Target, a surface-adhesin E family protein from Ralstonia: MGPVIYSTRNKKRGGGMKRGLWLLAVIAWQAANASPPVWIYLTDVPNAKRSVDIANIVSRGVTRDVWLRDDPEIPAGLFDLARTWIYPNPNDIDYELTLVRFDCEARVAYTLSVLLYSKGQVVRSVEYGNQASPIPVVPGSVGDTTYGVVCRPPAVAPKKRARVAPV

Starting design, an 84-residue minibinder: VDFSELSDEQLELMEKLYDEYLKATKKKLKELKKELKKSKDKKEKKEIKEFIKIIEEIIEFMEENPEEFFYYFDFPPPPKELRE

Structure prediction before any mutation:
């Protein structure tokens, strides 16, 4: 399934049926190394729906790195500044992934990376790295909603996981 | 949005971020207007005009509704070439 999707162009035959076994090995290797996201809807933002991937949160002490996904409803929202700054055709974007680091003790967030997708392909990426500025998590803001899901310990977890739809 | 729970340092940082974001957005607008003047392709000019309209609406919103900007606060920072 997967390798047919992304690369095994049906080139001229170079050998016999043994090449099929090699392709199956590549599929198995990639499936073993992938962690499928589990997108939980958080909230609407202007002209988009925002979700968080709870399956791939990386914790290091008081910090947690998490991917956010914005699915534009159309046209691309007035408040999606990333698209307006880094890609000249914001209405061509199917969705955006943003890697955010939360400092759960200090209540600040850092945008580390932004990926813009069109038709299943990354058409633009920006890595902020050490240029990421701390942004306070403002009580009552959209960021505060994300903070509450990401920074809450599992023993005090809200009931939001019970609403995760199967996909 | 509840600003009363923020420290003076947090409020100062937010004001600085607001000023930086607005300045960067205005700089992008200037760049797009220059690109529009240089363009000779009808399709490209149409796309630049649409983008200019979006940027102008964002600027208008930020200046008229600063509290709403902070409600959506997790905007990514402007890239370095748009910052001074």
């Amino acid at each position: 399934m997967g390798p047919v999707i992304y690369s095994t162009r049906n080139k001229k035959r170079g050998g016999g049926m043994k090449r099929g076994l090699w392709l199956l090995a590549v599929i198995a290797w990639q499936a073993a190394n992938a962690s499928p996201p589990v997108w939980i809807y958080l909230t609407d933002v202007p002209n988009a729906k925002r979700s968080v991937d709870i399956a791939n949160i990386v914790s290091r002490g008081v910090t947690r790195d998490v991917w956010l996904r914005d699915d534009p409803e159309i046209p691309a929202g007035l408040f999606d500044l990333a698209r307006t700054w880094i890609y000249p055709n914001p209405n061509d974007i199917d969705y955006e992934l943003t890697l955010v680091r939360f400092d759960c003790e200090a209540r600040v967030a850092y945008t580390l990376s932004v990926l813009l997708y069109s038709k299943g392909q990354v058409v633009r990426s920006v890595e902020y790295g050490n240029q990421a500025s701390p942004i306070p998590v403002v009580p009552g803001s959209v960021g505060d909603t994300t903070y509450g899901v990401v920074c809450r310990p599992p023993a005090v977890a809200p009931k939001k996981r019970a609403r995760v739809a199967p996909v | 949005v509840d600003f009363s729970e923020l420290s003076d340092e947090q409020l100062e940082l937010m004001e600085k971020l607001y000023d930086e974001y607005l300045k960067a957005t205005k700089k992008k607008l200037k760049e797009l207007k220059k690109e529009l003047k240089k363009s000779k392709d009808k399709k490209e000019k149409k796309e630049i005009k649409e983008f200019i309209k979006i940027i102008e609406e964002i600027i208008e919103f930020m200046e008229e509704n600063p509290e709403e900007f902070f409600y959506y606060f997790d905007f990514p920072p402007p890239p370095k070439e748009l910052r001074e």

The site is largely hydrophobic. On one side, binder helices 1 and 2 cover the target's L78, F79, L81, T84 and W85. On the other, the binder's N-terminus and helix 1 follow the target loop from P134 to S141. Helix 3 meets target V142, and the proline-rich tail runs past target R50, T111 and Y128 to W85. All the structures and binding changes here come from a computational model, and none has been observed experimentally.

Trial 1 makes F51P and P76R. F51, in binder helix 2, rests on target T84, P88 and P90, and P76, in the tail, on A82, V114 and Y128. Predicted affinity is about unchanged, so the starting design remains the parent sequence. P51 only grazes the target, while R76 forms a salt bridge with target E96 and a hydrogen bond to T98 but approaches the positive R50. Gains and losses may cancel.

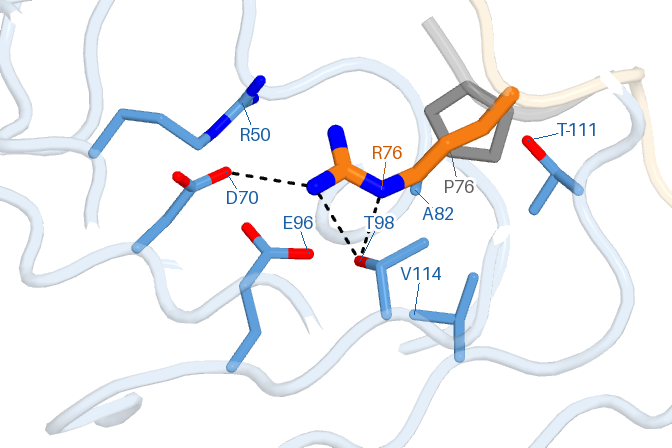
P76R near target R50, E96 and T98, with the old side chain gray, the new one orange and target residues blue. In every panel, a dashed line is a polar contact in that particular model; the text counts only contacts that most of the models share.

Trial 2 makes P79R, replacing a tail proline that lies against target W85 and I86. The predicted effect is negative. The model cannot place this binder reliably, so there are no new contacts to read. A compact, rigid ring probably suits this hydrophobic spot better than a flexible, charged chain.

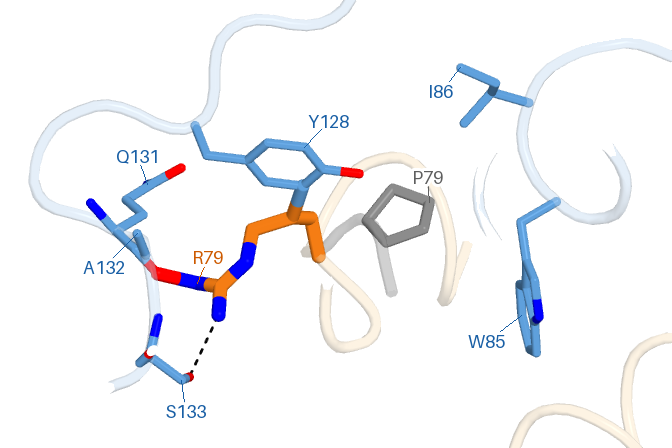
P79R with target W85, I86 and Y128.

Trial 3 pairs E57V with P78E. E57, in helix 2, brushes target L78, and P78 sits on W85. The variant ranks level with the parent sequence and is not kept. The binder shifts, V57 settles against L78, and E78 hydrogen-bonds to target Y128 and S133. Binder P77 loses its own bond to Y128, so this looks like an exchange of contacts with little net gain.

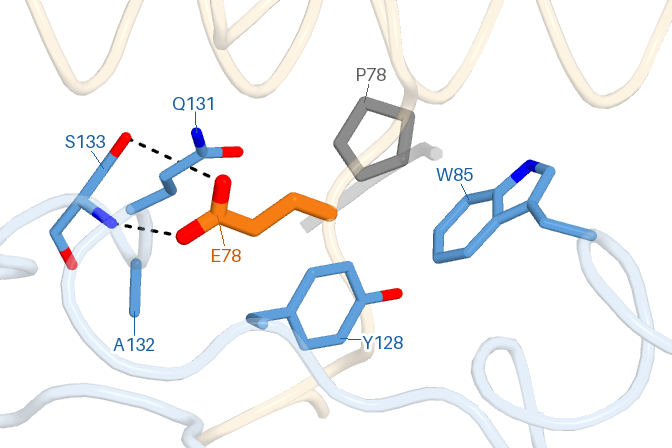
P78E with target W85, Y128, A132 and S133.

Trial 4 makes Q10N and P77Q. Q10, in helix 1, is at the edge of contact with target P136. P77 lies on T111 and Y128, with a backbone hydrogen bond to the latter. The pair is expected to enhance affinity and becomes the parent sequence. N10 meets P136 and hydrogen-bonds to the backbone of target A106. Q77 retains the proline's contacts, adds A132 and bonds to the backbone of S133. Both amides seem to find exposed main-chain partners, though this trial cannot divide the credit.

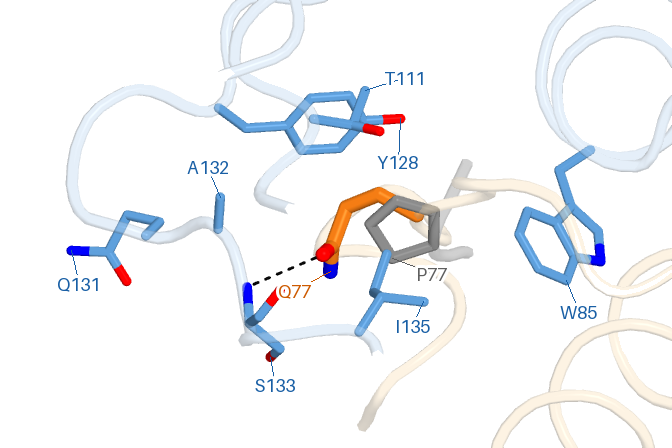
P77Q with target T111, Y128, A132 and S133.

Trial 5 combines F75Y and L82M in the tail. F75 now occupies a pocket lined by target V100, F102, A109, V137, G143 and T146, its backbone bonded to T111. L82 touches W85. Predicted affinity is lower. Y75 stays in the pocket and hydrogen-bonds to the G143 backbone, but M82 finds no lasting contact, and binder N10 loses its bond to A106. The cost could lie in burying a hydroxyl, in leaving W85, or both.

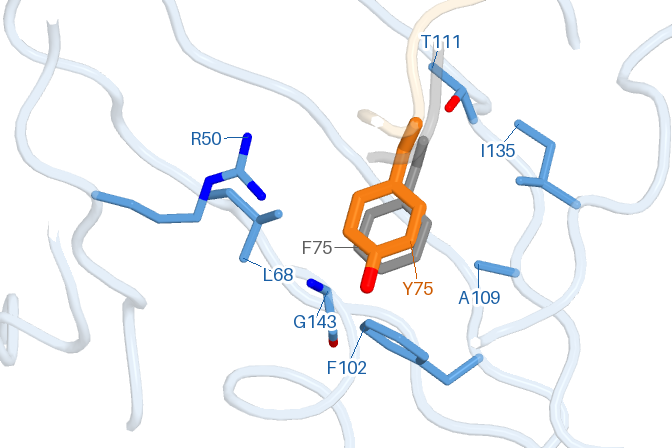
F75Y among target L68, F102, A109, T111 and G143.

Trial 6 brings D2L, A24Y and F61W. D2 makes a main-chain hydrogen bond with target P139, A24 in helix 1 faces W85, and F61 in helix 2 contacts F79. This design ranks far worse, and its placement on the target is too uncertain to interpret. Larger rings at 24 and 61 might crowd the interface, but no single mutation can be blamed.

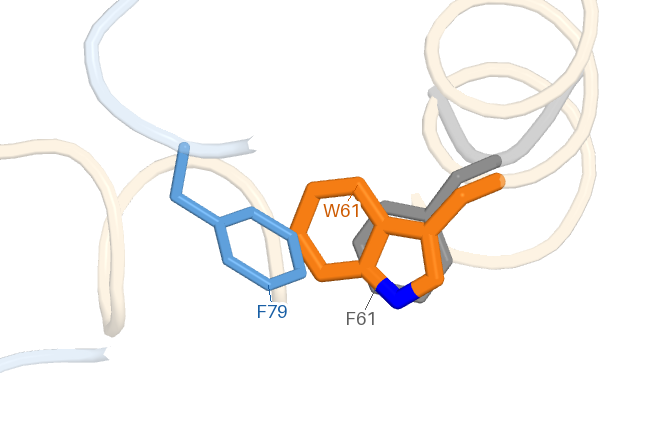
F61W beside target F79.

Trial 7 makes N10Q, F75A and R83Y. N10 bonds to target A106, F75 fills its pocket, and R83, near the binder's C-terminus, hydrogen-bonds to S133 and the Q131 backbone. The result is inferior by the score. Q10 only skims A106 and P136, A75 just reaches I135, and Y83 has no persistent partner. Vacating a hydrophobic pocket is plausibly costly, but so is giving up the hydrogen bonds.

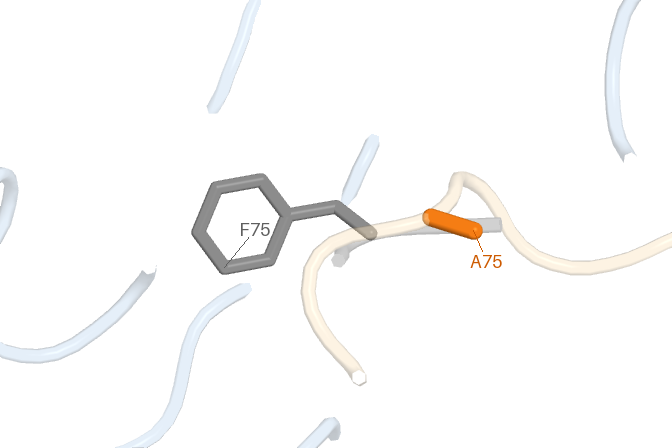
F75A, with the old binder laid onto the new pose and no target residue close enough to be drawn.

Trial 8 makes E47R, reversing the charge of a helix 2 residue in marginal contact with target N89. The predicted effect is positive, and the mutation joins the parent sequence. R47 is just as marginal against N89, so the contacts do not explain the gain. Longer-range electrostatics is one possibility.

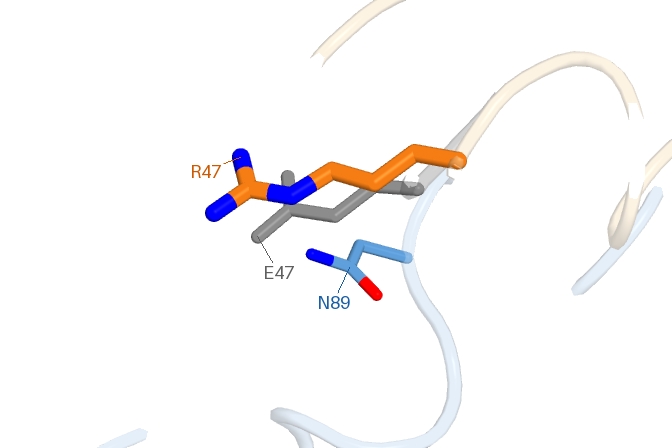
E47R near target N89.

Trial 9 makes Y72V in helix 3, where the tyrosine leans on target F79. The mutation is expected to reduce affinity. V72 touches target P46 instead. A small, β-branched side chain probably covers less of this surface than the ring does, and it is also less favorable in a helix.

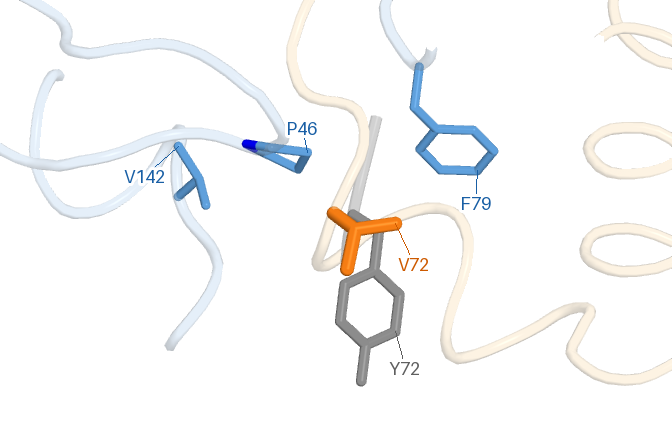
Y72V with target P46, F79 and V142.

Trial 10 pairs L6R with P78Q. L6, just before helix 1, contacts target P139, and P78 contacts W85. Predicted affinity is much lower, and the model settles on no trustworthy complex. Since position 78 accepted glutamate in trial 3, I suspect the arginine beside the hydrophobic target loop, although neither mutation is tested alone.

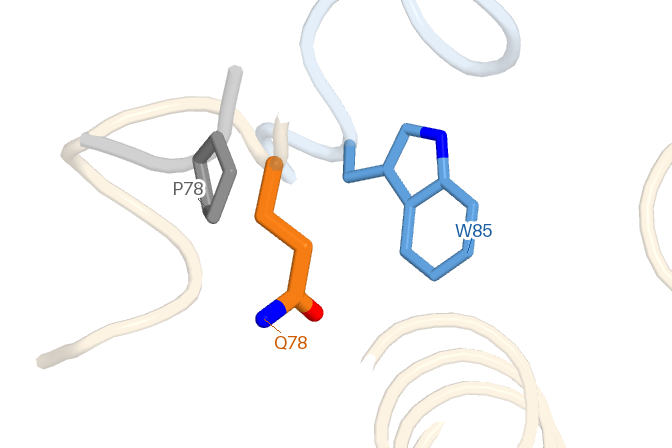
P78Q beside target W85.

Trial 11 makes I54Q in helix 2, where the isoleucine touches target A76. The score is essentially the same, and the parent sequence stands. Q54 makes only glancing contact with target L78, P90 and N91, suggesting a peripheral position that tolerates a polar group.

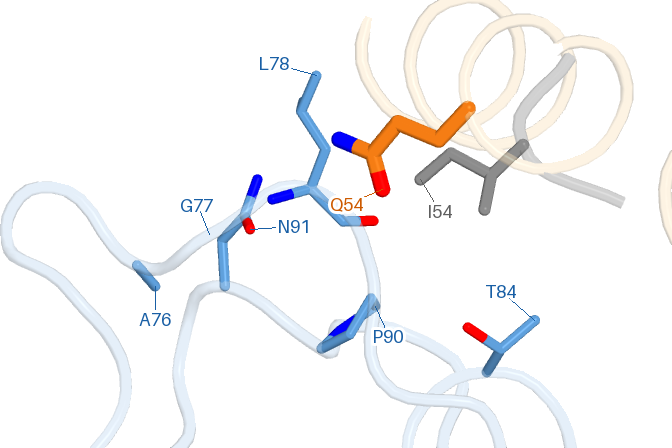
I54Q with target A76, L78, P90 and N91.

Trial 12 makes Y71N, P76V and R83F. Y71, in helix 3, lies along target G140 and S141 and shares a main-chain hydrogen bond with V142. P76 touches W85, and R83 bonds to Q131 and S133. The variant ranks worse. V76 meets L81, A82 and W85, but N71 retains only the main-chain bond and F83 disengages. The losses at 71 and 83 probably outweigh anything valine adds.

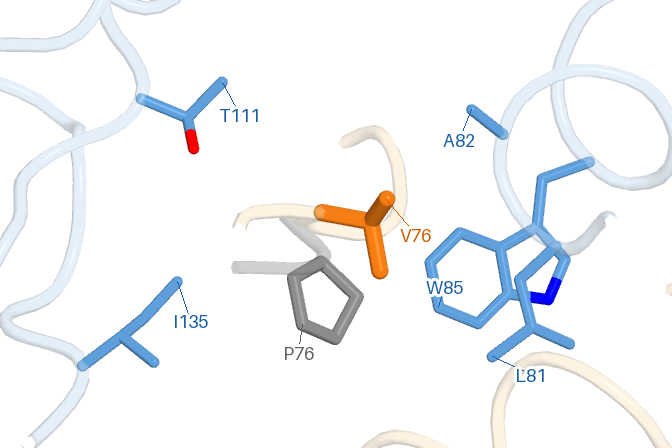
P76V with target L81, A82 and W85.

Trial 13 makes N10Q alone, replacing the asparagine that bonds to target A106 and contacts P136. Predicted affinity falls. Q10 loses the hydrogen bond and has only faint contact with either residue. One extra methylene seems to put the amide out of position, which supports a real contribution from N10 in trial 4.

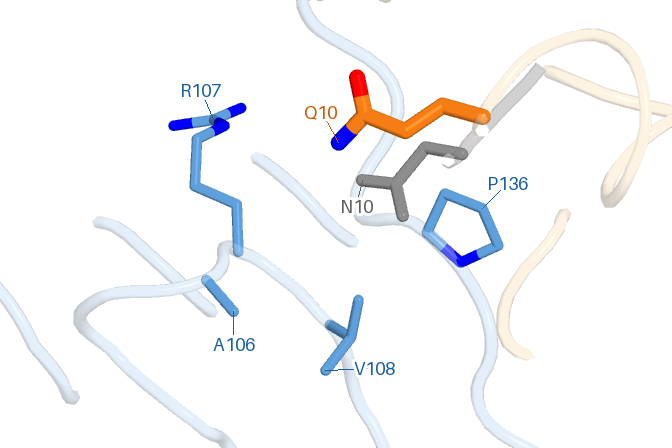
N10Q with target A106, R107 and P136.

Trial 14 combines N10H, Y21K and Q77N. N10 holds target A106, Y21 in helix 1 lies against W85, and Q77 spans T111, Y128, A132 and S133. The combination is inferior by the score. H10 keeps P136 without the hydrogen bond, and K21 still touches W85. N77 keeps the backbone bond to Y128 and meets I135, but it loses S133, as does binder R83. Amide reach may matter at both 10 and 77, though the missing ring at 21 could also contribute.

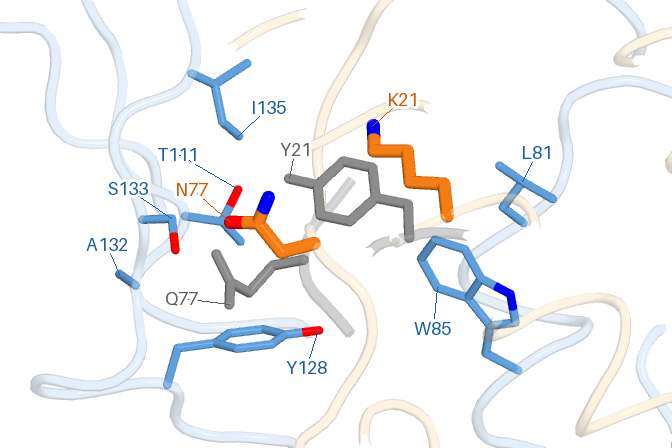
Q77N and Y21K with target W85, Y128, S133 and I135.

Trial 15 makes L6M, L17S and F51H. L6 contacts target P139, L17 in helix 1 contacts I135, and F51 rests on T84, P88 and P90. Predicted affinity is higher, and all three are carried forward. M6 extends over P136, V138 and P139. H51 stays against P88 and P90 while hydrogen-bonding to the backbones of T84 and P88, and binder N10 gains a bond to the R107 backbone. S17 makes little contact, so it may simply be tolerated while the other two supply the gain.

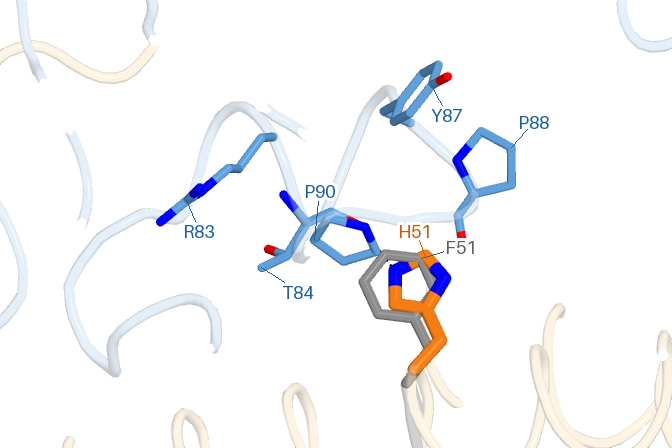
F51H with target T84, P88 and P90.

This design is the best overall and ranks far better than the start, with a confidently predicted interface. It carries L6M, Q10N, L17S, E47R, F51H and P77Q.

Final sequence: VDFSEMSDENLELMEKSYDEYLKATKKKLKELKKELKKSKDKKEKKRIKEHIKIIEEIIEFMEENPEEFFYYFDFPQPPKELRE

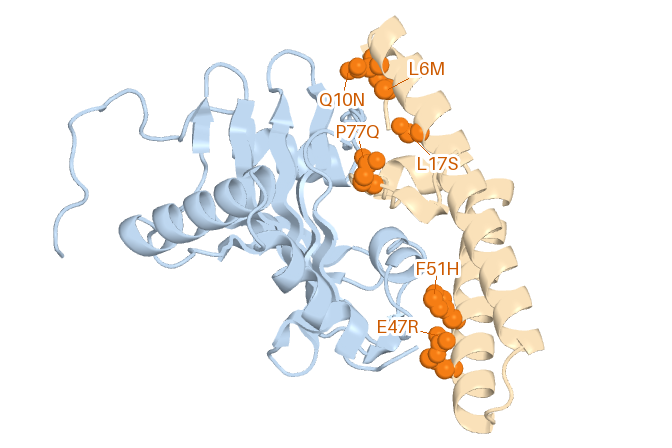
The final complex, with the target pale blue, the binder pale orange and side chains that differ from the start as orange spheres.

The predictions favor a binder that covers this target's hydrophobic patches and hydrogen-bonds to the backbone around them. Single mutations give the clearest preferences: asparagine at binder position 10 for target A106, tyrosine at 72 near F79, proline at 79 on W85 and I86, and arginine over glutamate at 47. Combined mutations point less firmly to phenylalanine at 75 in the F102 pocket, methionine at 6 along P136 to P139, and histidine at 51 by T84 and P88. They also favor aromatic rings at 21 and 71, and glutamine at 77 and arginine at 83 toward S133. Position 54 appears permissive. The changes to avoid are charged side chains at 79 and probably 6, smaller residues at 72 and 75, altered amide lengths at 10 and 77, and possibly added bulk at 24 and 61.